Editing a minibinder against ferrous iron transport protein A

The target is ferrous iron transport protein A from Actinomycetes.

Target sequence: MTTLAQAPLHTPLTVVADTRDGVVGRRLAMLGIRRGATLSVVSTSSGGGRVVSVAGSRIALGRDALTAVSVEEAGA

Starting binder: MSLREEIGEAIMEFARQLFASEELVNALNSADSEEAKLRVAQRFIRILRKIFKKRGLSGVTFHPYVDDAGNLIIVIKKDGEKVKFYIVLN

Predicted starting complex, target first:
Amino acid sequence: MTTLAQAPLHTPLTVVADTRDGVVGRRLAMLGIRRGATLSVVSTSSGGGRVVSVAGSRIALGRDALTAVSVEEAGA
Amino acid sequence: MSLREEIGEAIMEFARQLFASEELVNALNSADSEEAKLRVAQRFIRILRKIFKKRGLSGVTFHPYVDDAGNLIIVIKKDGEKVKFYIVLN
């Protein structure tokens, strides 16, 4: 178990827990980032931001949102 | 490279510029209404248009909206492809 901030790139990941932050959690859930969802990190930046791919969408996430999402590798 | 992948690469180039710019990040983070977020979206779209043009991607349309949770979405359409780009900075 790790967060999206530290997860390996281009690796199928599964969200393993709902986020505890009510506002950020609802925003992420609206975008498909919820317990059981499969996603991958497709780019990083020097400032710590990342882009993830979820169900054909691209989501640019800042560092706070990335650390709020717990994931593990799919099939692990 | 497929059209969807080309759109994705252009989005990632924009995201790198966005995360490198305190001004752009602050503009979105301080937008406290749908109308204000849509004005910021127009600034983002001007940058996206330049990136898409540089990459040879013509005939692209950009459709911004704000969802019920307050997220800014930019829908990018070209030749029947539709890619949603979401921006969550905080």

Every structure here is computed, and every statement about binding is inferred from those predictions rather than measured.

1. The first edit is G8N, in binder helix 1, where glycine only grazes target R58. Predicted binding is stronger, and this variant becomes the parent sequence. Asparagine lies against R58, probably offering a surface that glycine lacks, although binder R4 loses its hydrogen bond to the backbone of target G56.

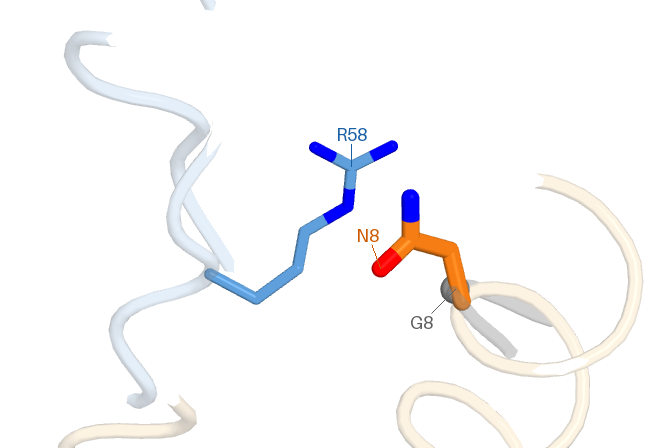
G8N beside target R58, with the old side chain in gray, the new in orange and the target in blue. Each close-up shows one of several predicted models, with close polar atoms joined by dashes; the text goes by what most predictions agree on, which may be fewer bonds.

2. Next comes M12D/F19L/N90S. Binder M12 rests on target V42 and S43, F19 covers target G49 and A60 through G62, and N90 hydrogen-bonds to target R27. The result is a predicted gain, and all three edits are kept. D12 forms a salt bridge with target R58, L19 settles over target S45, G49, R50 and A60, and S90 bonds to R27 through its backbone. Charge pairing plausibly helps, but no edit is isolated.

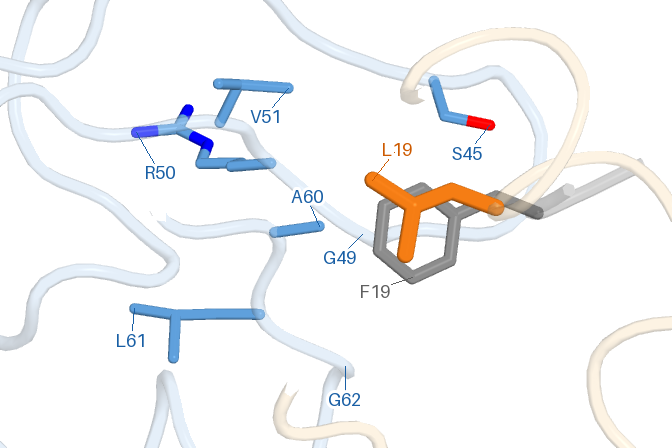
F19L among target S45, G49, R50 and A60.

3. D12P/L19N/I87A replaces that salt-bridging aspartate, the leucine over target G49, and an isoleucine that brushes target R27 and A60. Predicted affinity decreases sharply, so the parent sequence stays. No reliable complex emerges. Proline may disrupt helix 1 while removing the charge pair, and asparagine may be too polar for the leucine's site.

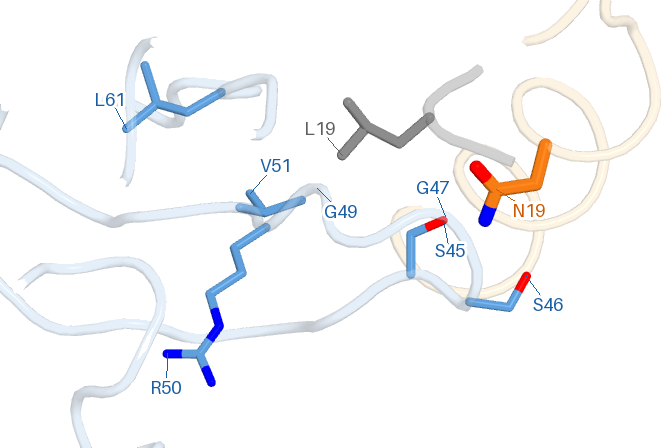
L19N, overlaid on the parent's pose, near target S45, G49 and R50.

4. In L19R/A69K/Y86F, L19 changes along with A69, which sits against target R27 and M30, and Y86, which contacts target L31, S57 and I59. The predicted loss is large, with no dependable binding arrangement, and the edits are dropped. Two added positive charges may suit this arginine-rich surface poorly.

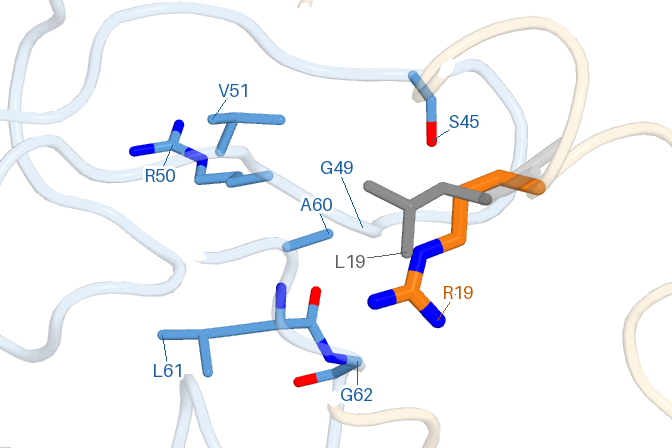
L19R with target G49, R50, V51 and A60.

5. L19I/V88T/L89V alters the same leucine, the valine against target L61, and a leucine just reaching target G62. Predicted binding is much weaker, and nothing is kept. I19 and V89 both find contacts, but T88 retains its backbone bonds without the L61 packing, and binder N71 loses its bond to the backbone of target R27. Threonine's polarity or isoleucine's branching within the helix could contribute.

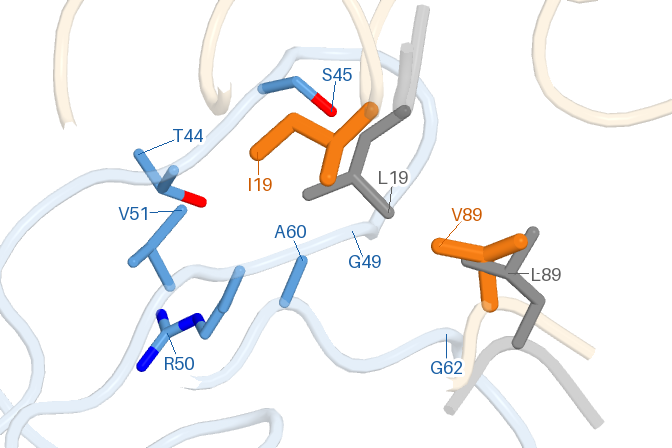
L19I and L89V near target S45, V51, A60 and G62.

6. This step makes D68K/F85H/Y86F. Binder D68 skims target R26 and M30, and F85 lies on target R58 and A60. Y86 pairs its backbone with those last two while touching target L31, S57 and I59. Predicted affinity increases, and the set carries forward. Binder strand 3 shifts register by one residue: H85 now pairs with target G56 and R58, I87 with R58 and A60, and L89 with A60 and G62. F86 takes over the former packing of F85, and I87 reaches L31. The new alignment may fit better, though no single edit can be credited.

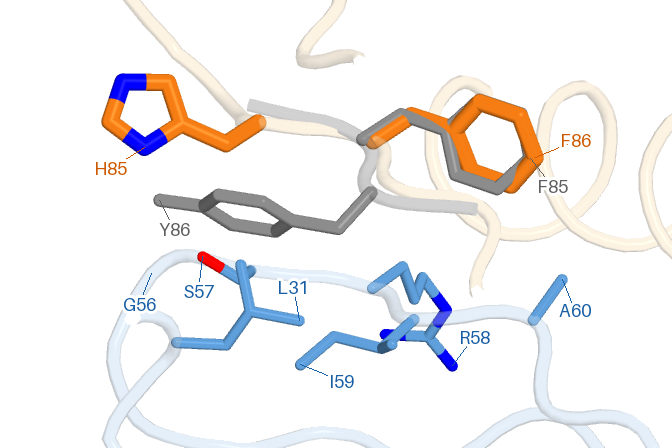
Y86F and F85H alongside target L31 and G56 through A60.

7. N8K/K68D/A69E changes a hydrogen-bond partner of target R58, a lysine grazing target M30, and the alanine against target R27 and M30. A large predicted loss leaves the parent sequence in place. E69 gains a salt bridge to target R26, but K8 puts a positive charge beside R58, which may outweigh it.

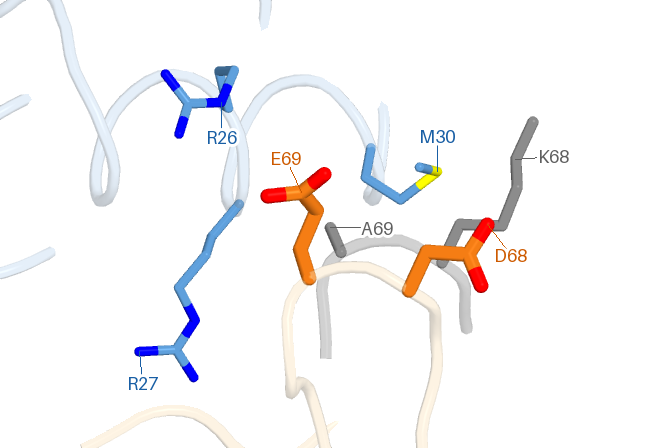
A69E and K68D facing target R26, R27 and M30.

8. D12A/K68E/L89K replaces the aspartate paired with target R58, the lysine near target M30, and a leucine nestled among target R27, L28, L61 and A65. Predicted affinity decreases steeply, and the variant is discarded. The binder has no clear placement, perhaps because a salt bridge disappears while a charge enters a largely nonpolar site.

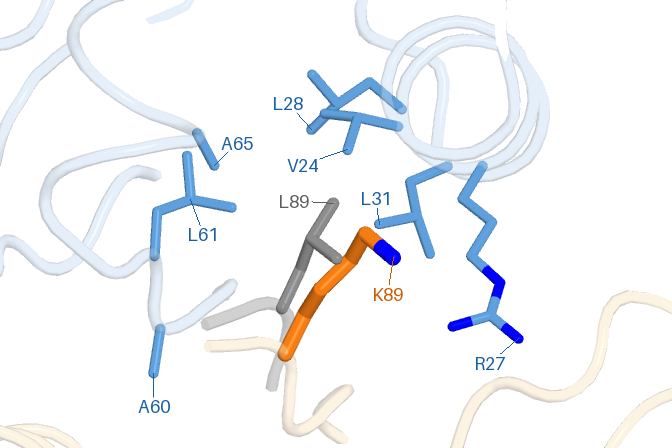
L89K among target R27, L28, L61 and A65.

9. With A15F/A20D/K84L, two alanines change: A15 lightly touches target V51 and A60, and A20 target S45 and S46. Binder K84 lies on target S57, close to R58. Predicted binding is far weaker, so the parent sequence stands. The complex cannot be modelled with confidence; larger side chains may crowd helix 1 against the target.

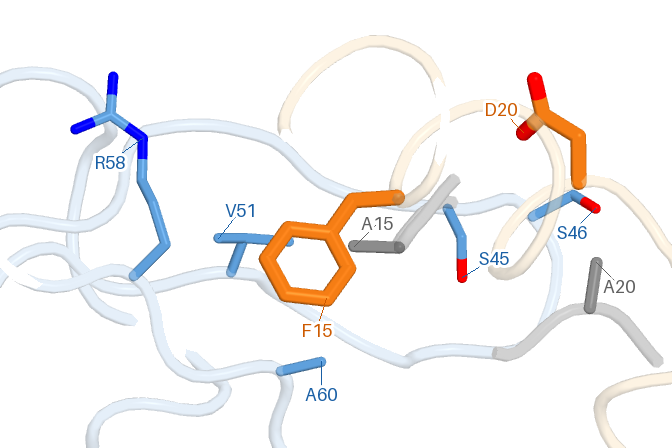
A15F and A20D near target S45, S46, V51 and A60.

10. D67S/L89K/S90M edits the aspartate against target M30, the leucine against target L28 and L61, and the terminal serine grazing target G62. This brings a large predicted loss and is set aside. No trustworthy complex forms. Sharing L89K with step 8 makes that lysine a suspect, though it is never tested alone.

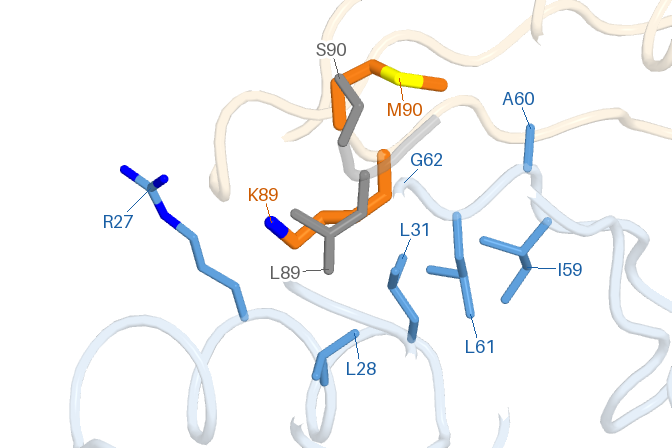
L89K and S90M with target L28, L61 and G62.

11. In I11D/A69Y/H85D, the outgoing isoleucine leans on target R58, the alanine meets target R27 and M30, and the histidine pairs with the backbone of target G56 and R58. Predicted affinity decreases greatly, and none of the edits survives. Docking is too uncertain to read contacts, but lost nonpolar packing or a crowded loop could be responsible.

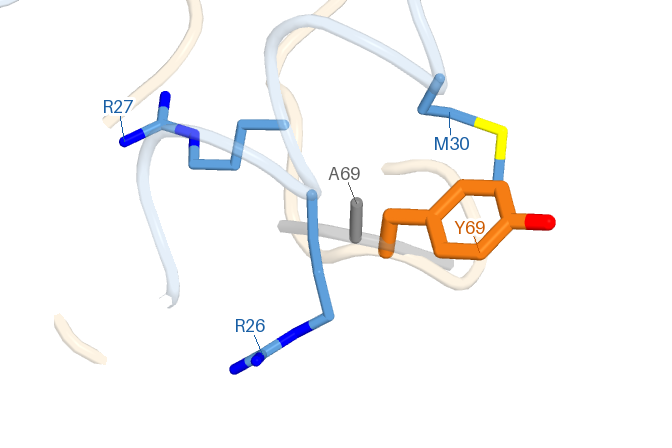
A69Y, overlaid on the parent's pose, beside target R26, R27 and M30.

12. N8D/R16Q/A69Q changes the asparagine bonded to target R58, an arginine running along target S43 through S45, and the alanine against target R27 and M30. The predicted loss is large, and the parent sequence is retained. D8 makes a salt bridge to R58 and Q69 reaches target R26, but Q16 bonds only to the backbone of target T44. Giving up the arginine's broader contacts may cost more than the new ones return.

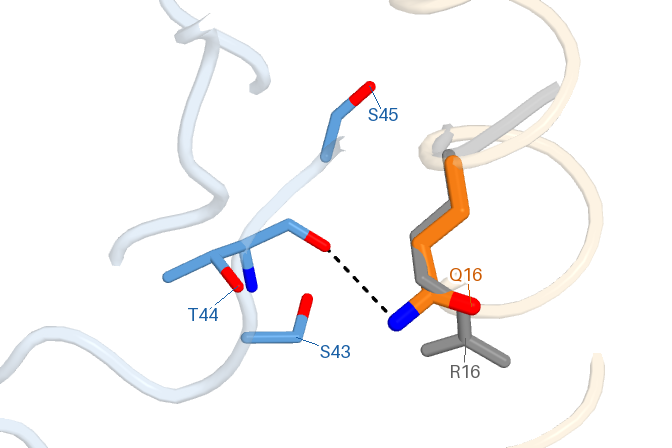
R16Q along target S43, T44 and S45.

13. I87V shortens a strand residue that touches target L31 and I59 and pairs with target R58 and A60. Predicted binding is weaker, so isoleucine stays. Valine keeps those contacts, but binder K84 loses target S57 and binder L89 loses target A65, suggesting that the strand seats a little differently.

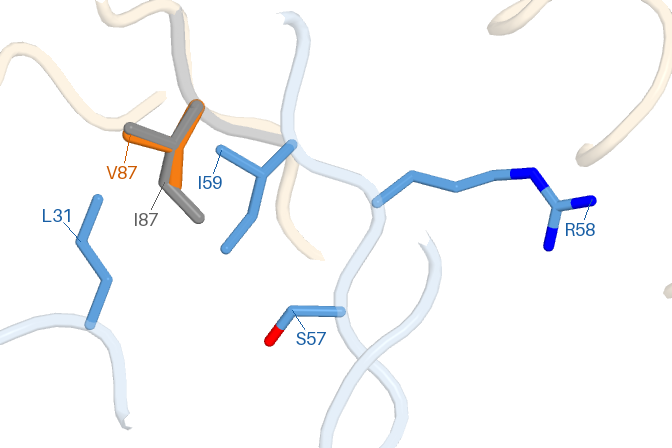
I87V with target L31, S57, R58 and I59.

14. D12N/A20W/D67E involves the salt-bridge partner of target R58, the alanine near target S45 and S46, and the aspartate on target M30. Predicted affinity decreases markedly, and the set is dropped. No convincing complex appears. Neutralizing position 12 and adding bulk at 20 are both plausible causes.

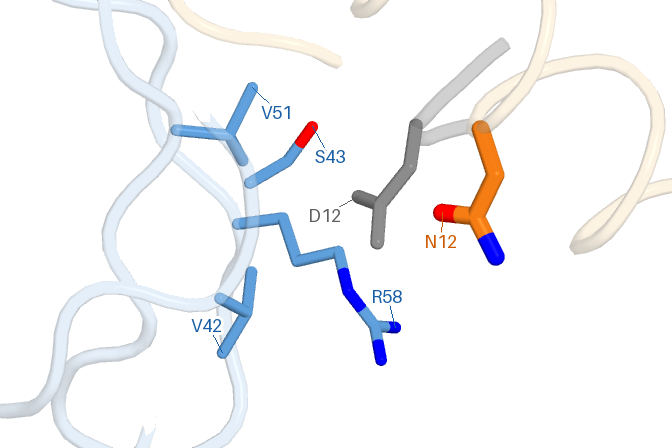
D12N near target V42, S43, V51 and R58.

15. In I73V/K84L/I87V, binder I73 has no consistent target contact, K84 touches target S57 near the positive R58, and I87 meets target L31 and I59. There is a predicted gain, and this becomes the parent sequence. L84 packs against R58 and V87 preserves the isoleucine's contacts, although binder L89 loses target L61 and A65. Because I87V alone is unfavorable, the benefit presumably depends on its companions. Relieving repulsion at 84 is the likeliest explanation, but I73V may contribute.

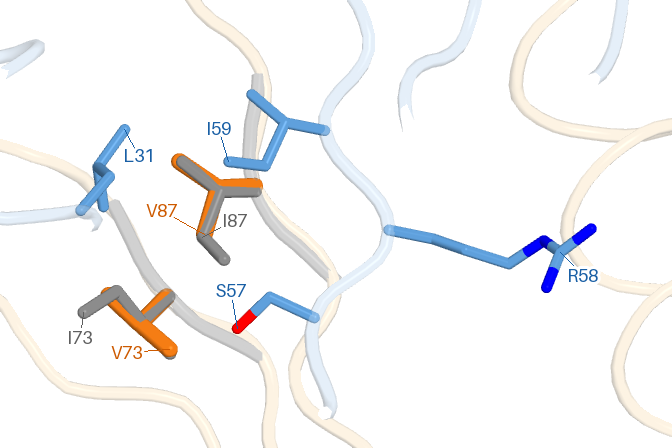
I87V and I73V, shown with target L31, S57, R58 and I59.

16. N8D/K68I/V88Y replaces the asparagine bonded to target R58, the lysine now resting on target M30, and a valine that touches target A60 and bonds through its backbone to target R27. Predicted binding is much weaker, and the edits are not kept. D8 gains a salt bridge, but Y88 lacks the R27 bond and binder R16 loses target T44 and S45. The bulky tyrosine may displace the binder, although N8D also features in step 12.

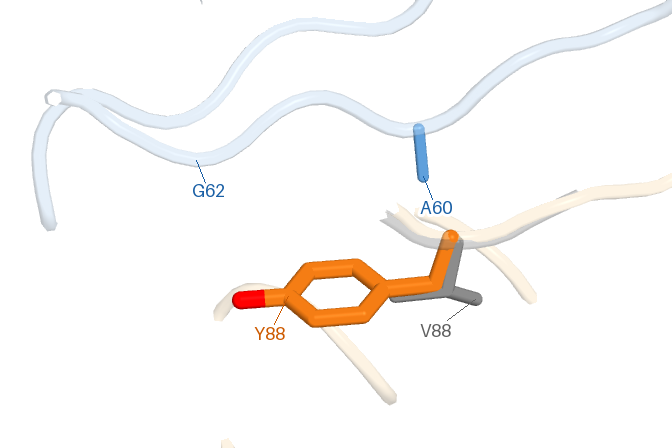
V88Y beside target A60 and G62.

17. D12S/A15E/A20M falls entirely in helix 1, where D12 contacts target S43 and R58, A15 skims target V51 and A60, and A20 skims target S45 and S46. A large predicted loss follows, leaving the parent sequence unchanged. The binder finds no reliable position, again consistent with a lost charge pair or crowding at the alanines.

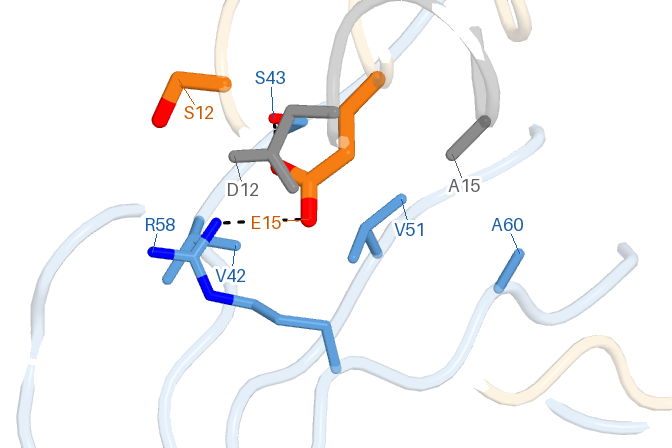
A15E and D12S near target S43, V51, R58 and A60.

18. I11Q, made alone, changes the isoleucine lying against target R58. Predicted affinity decreases sharply, so I11 remains. Glutamine still touches R58, but binder N8 loses its hydrogen bond there, and binder D12 and K68 lose target S43 and M30, respectively. A nonpolar side chain here probably helps hold the surrounding contacts in position.

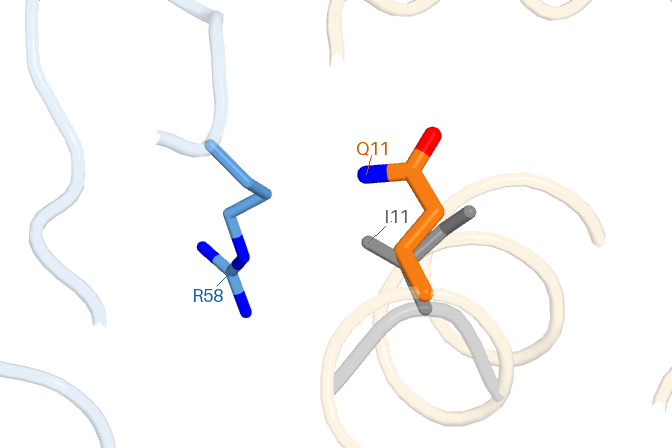
I11Q next to target R58.

19. In N71L/H85D/V88Y, binder N71 hydrogen-bonds to both the backbone and side chain of target R27, H85 pairs with target G56 and R58, and V88 contacts target R27 and A60. Predicted binding is far weaker, and the variant is discarded. L71 packs against target R27 and L31 without hydrogen bonds, D85 loses the G56 pairing, and Y88 loses the R27 bond. These missing polar contacts likely contribute together.

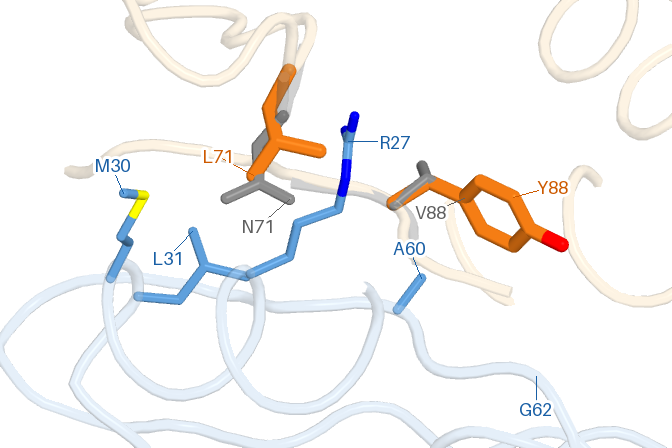
N71L and V88Y with target R27, M30, L31 and A60.

The best design comes from step 15. It carries G8N/M12D/F19L/D68K/I73V/K84L/F85H/Y86F/I87V/N90S, and its predicted binding is far stronger than that of the starting binder.

Final binder: MSLREEINEAIDEFARQLLASEELVNALNSADSEEAKLRVAQRFIRILRKIFKKRGLSGVTFHPYVDKAGNLVIVIKKDGEKVLHFVVLS

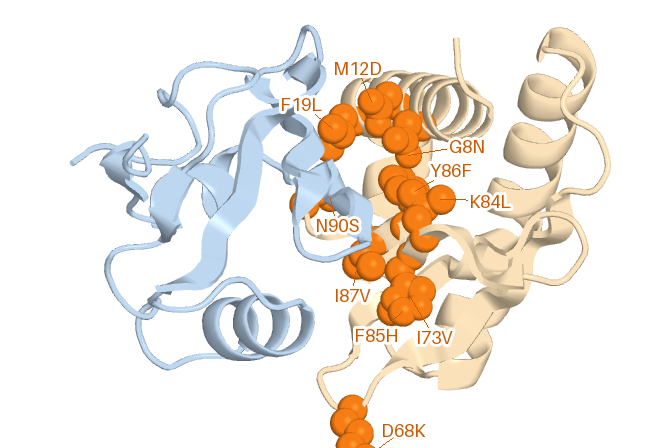
The final complex, with the target in pale blue, the binder in pale orange and side chains that differ from the start as orange spheres.

The predictions favor a binder strand paired with target G56 through G62, using the backbones of binder positions 85, 87 and 89. Nonpolar side chains at 87 and 89 cover target L31, I59 and L28. Target R58 is the focus of side-chain contacts: the favored binder offers it a hydrogen bond from N8, a negative charge from D12, and nonpolar packing from I11, L84 and F86. To either side, binder R16 and L19 engage the region around target S45, while N71 hydrogen-bonds to target R27.

The predictions also favor keeping binder positions 15, 20 and 69 small and retaining valine at 88. They disfavor positive charge beside target R58, removal of the binder's aspartate at 12, and polar or charged replacements at 11, 19 and 89. Most of these preferences rest on combined edits; those for asparagine at 8 and isoleucine at 11 have direct support from single edits.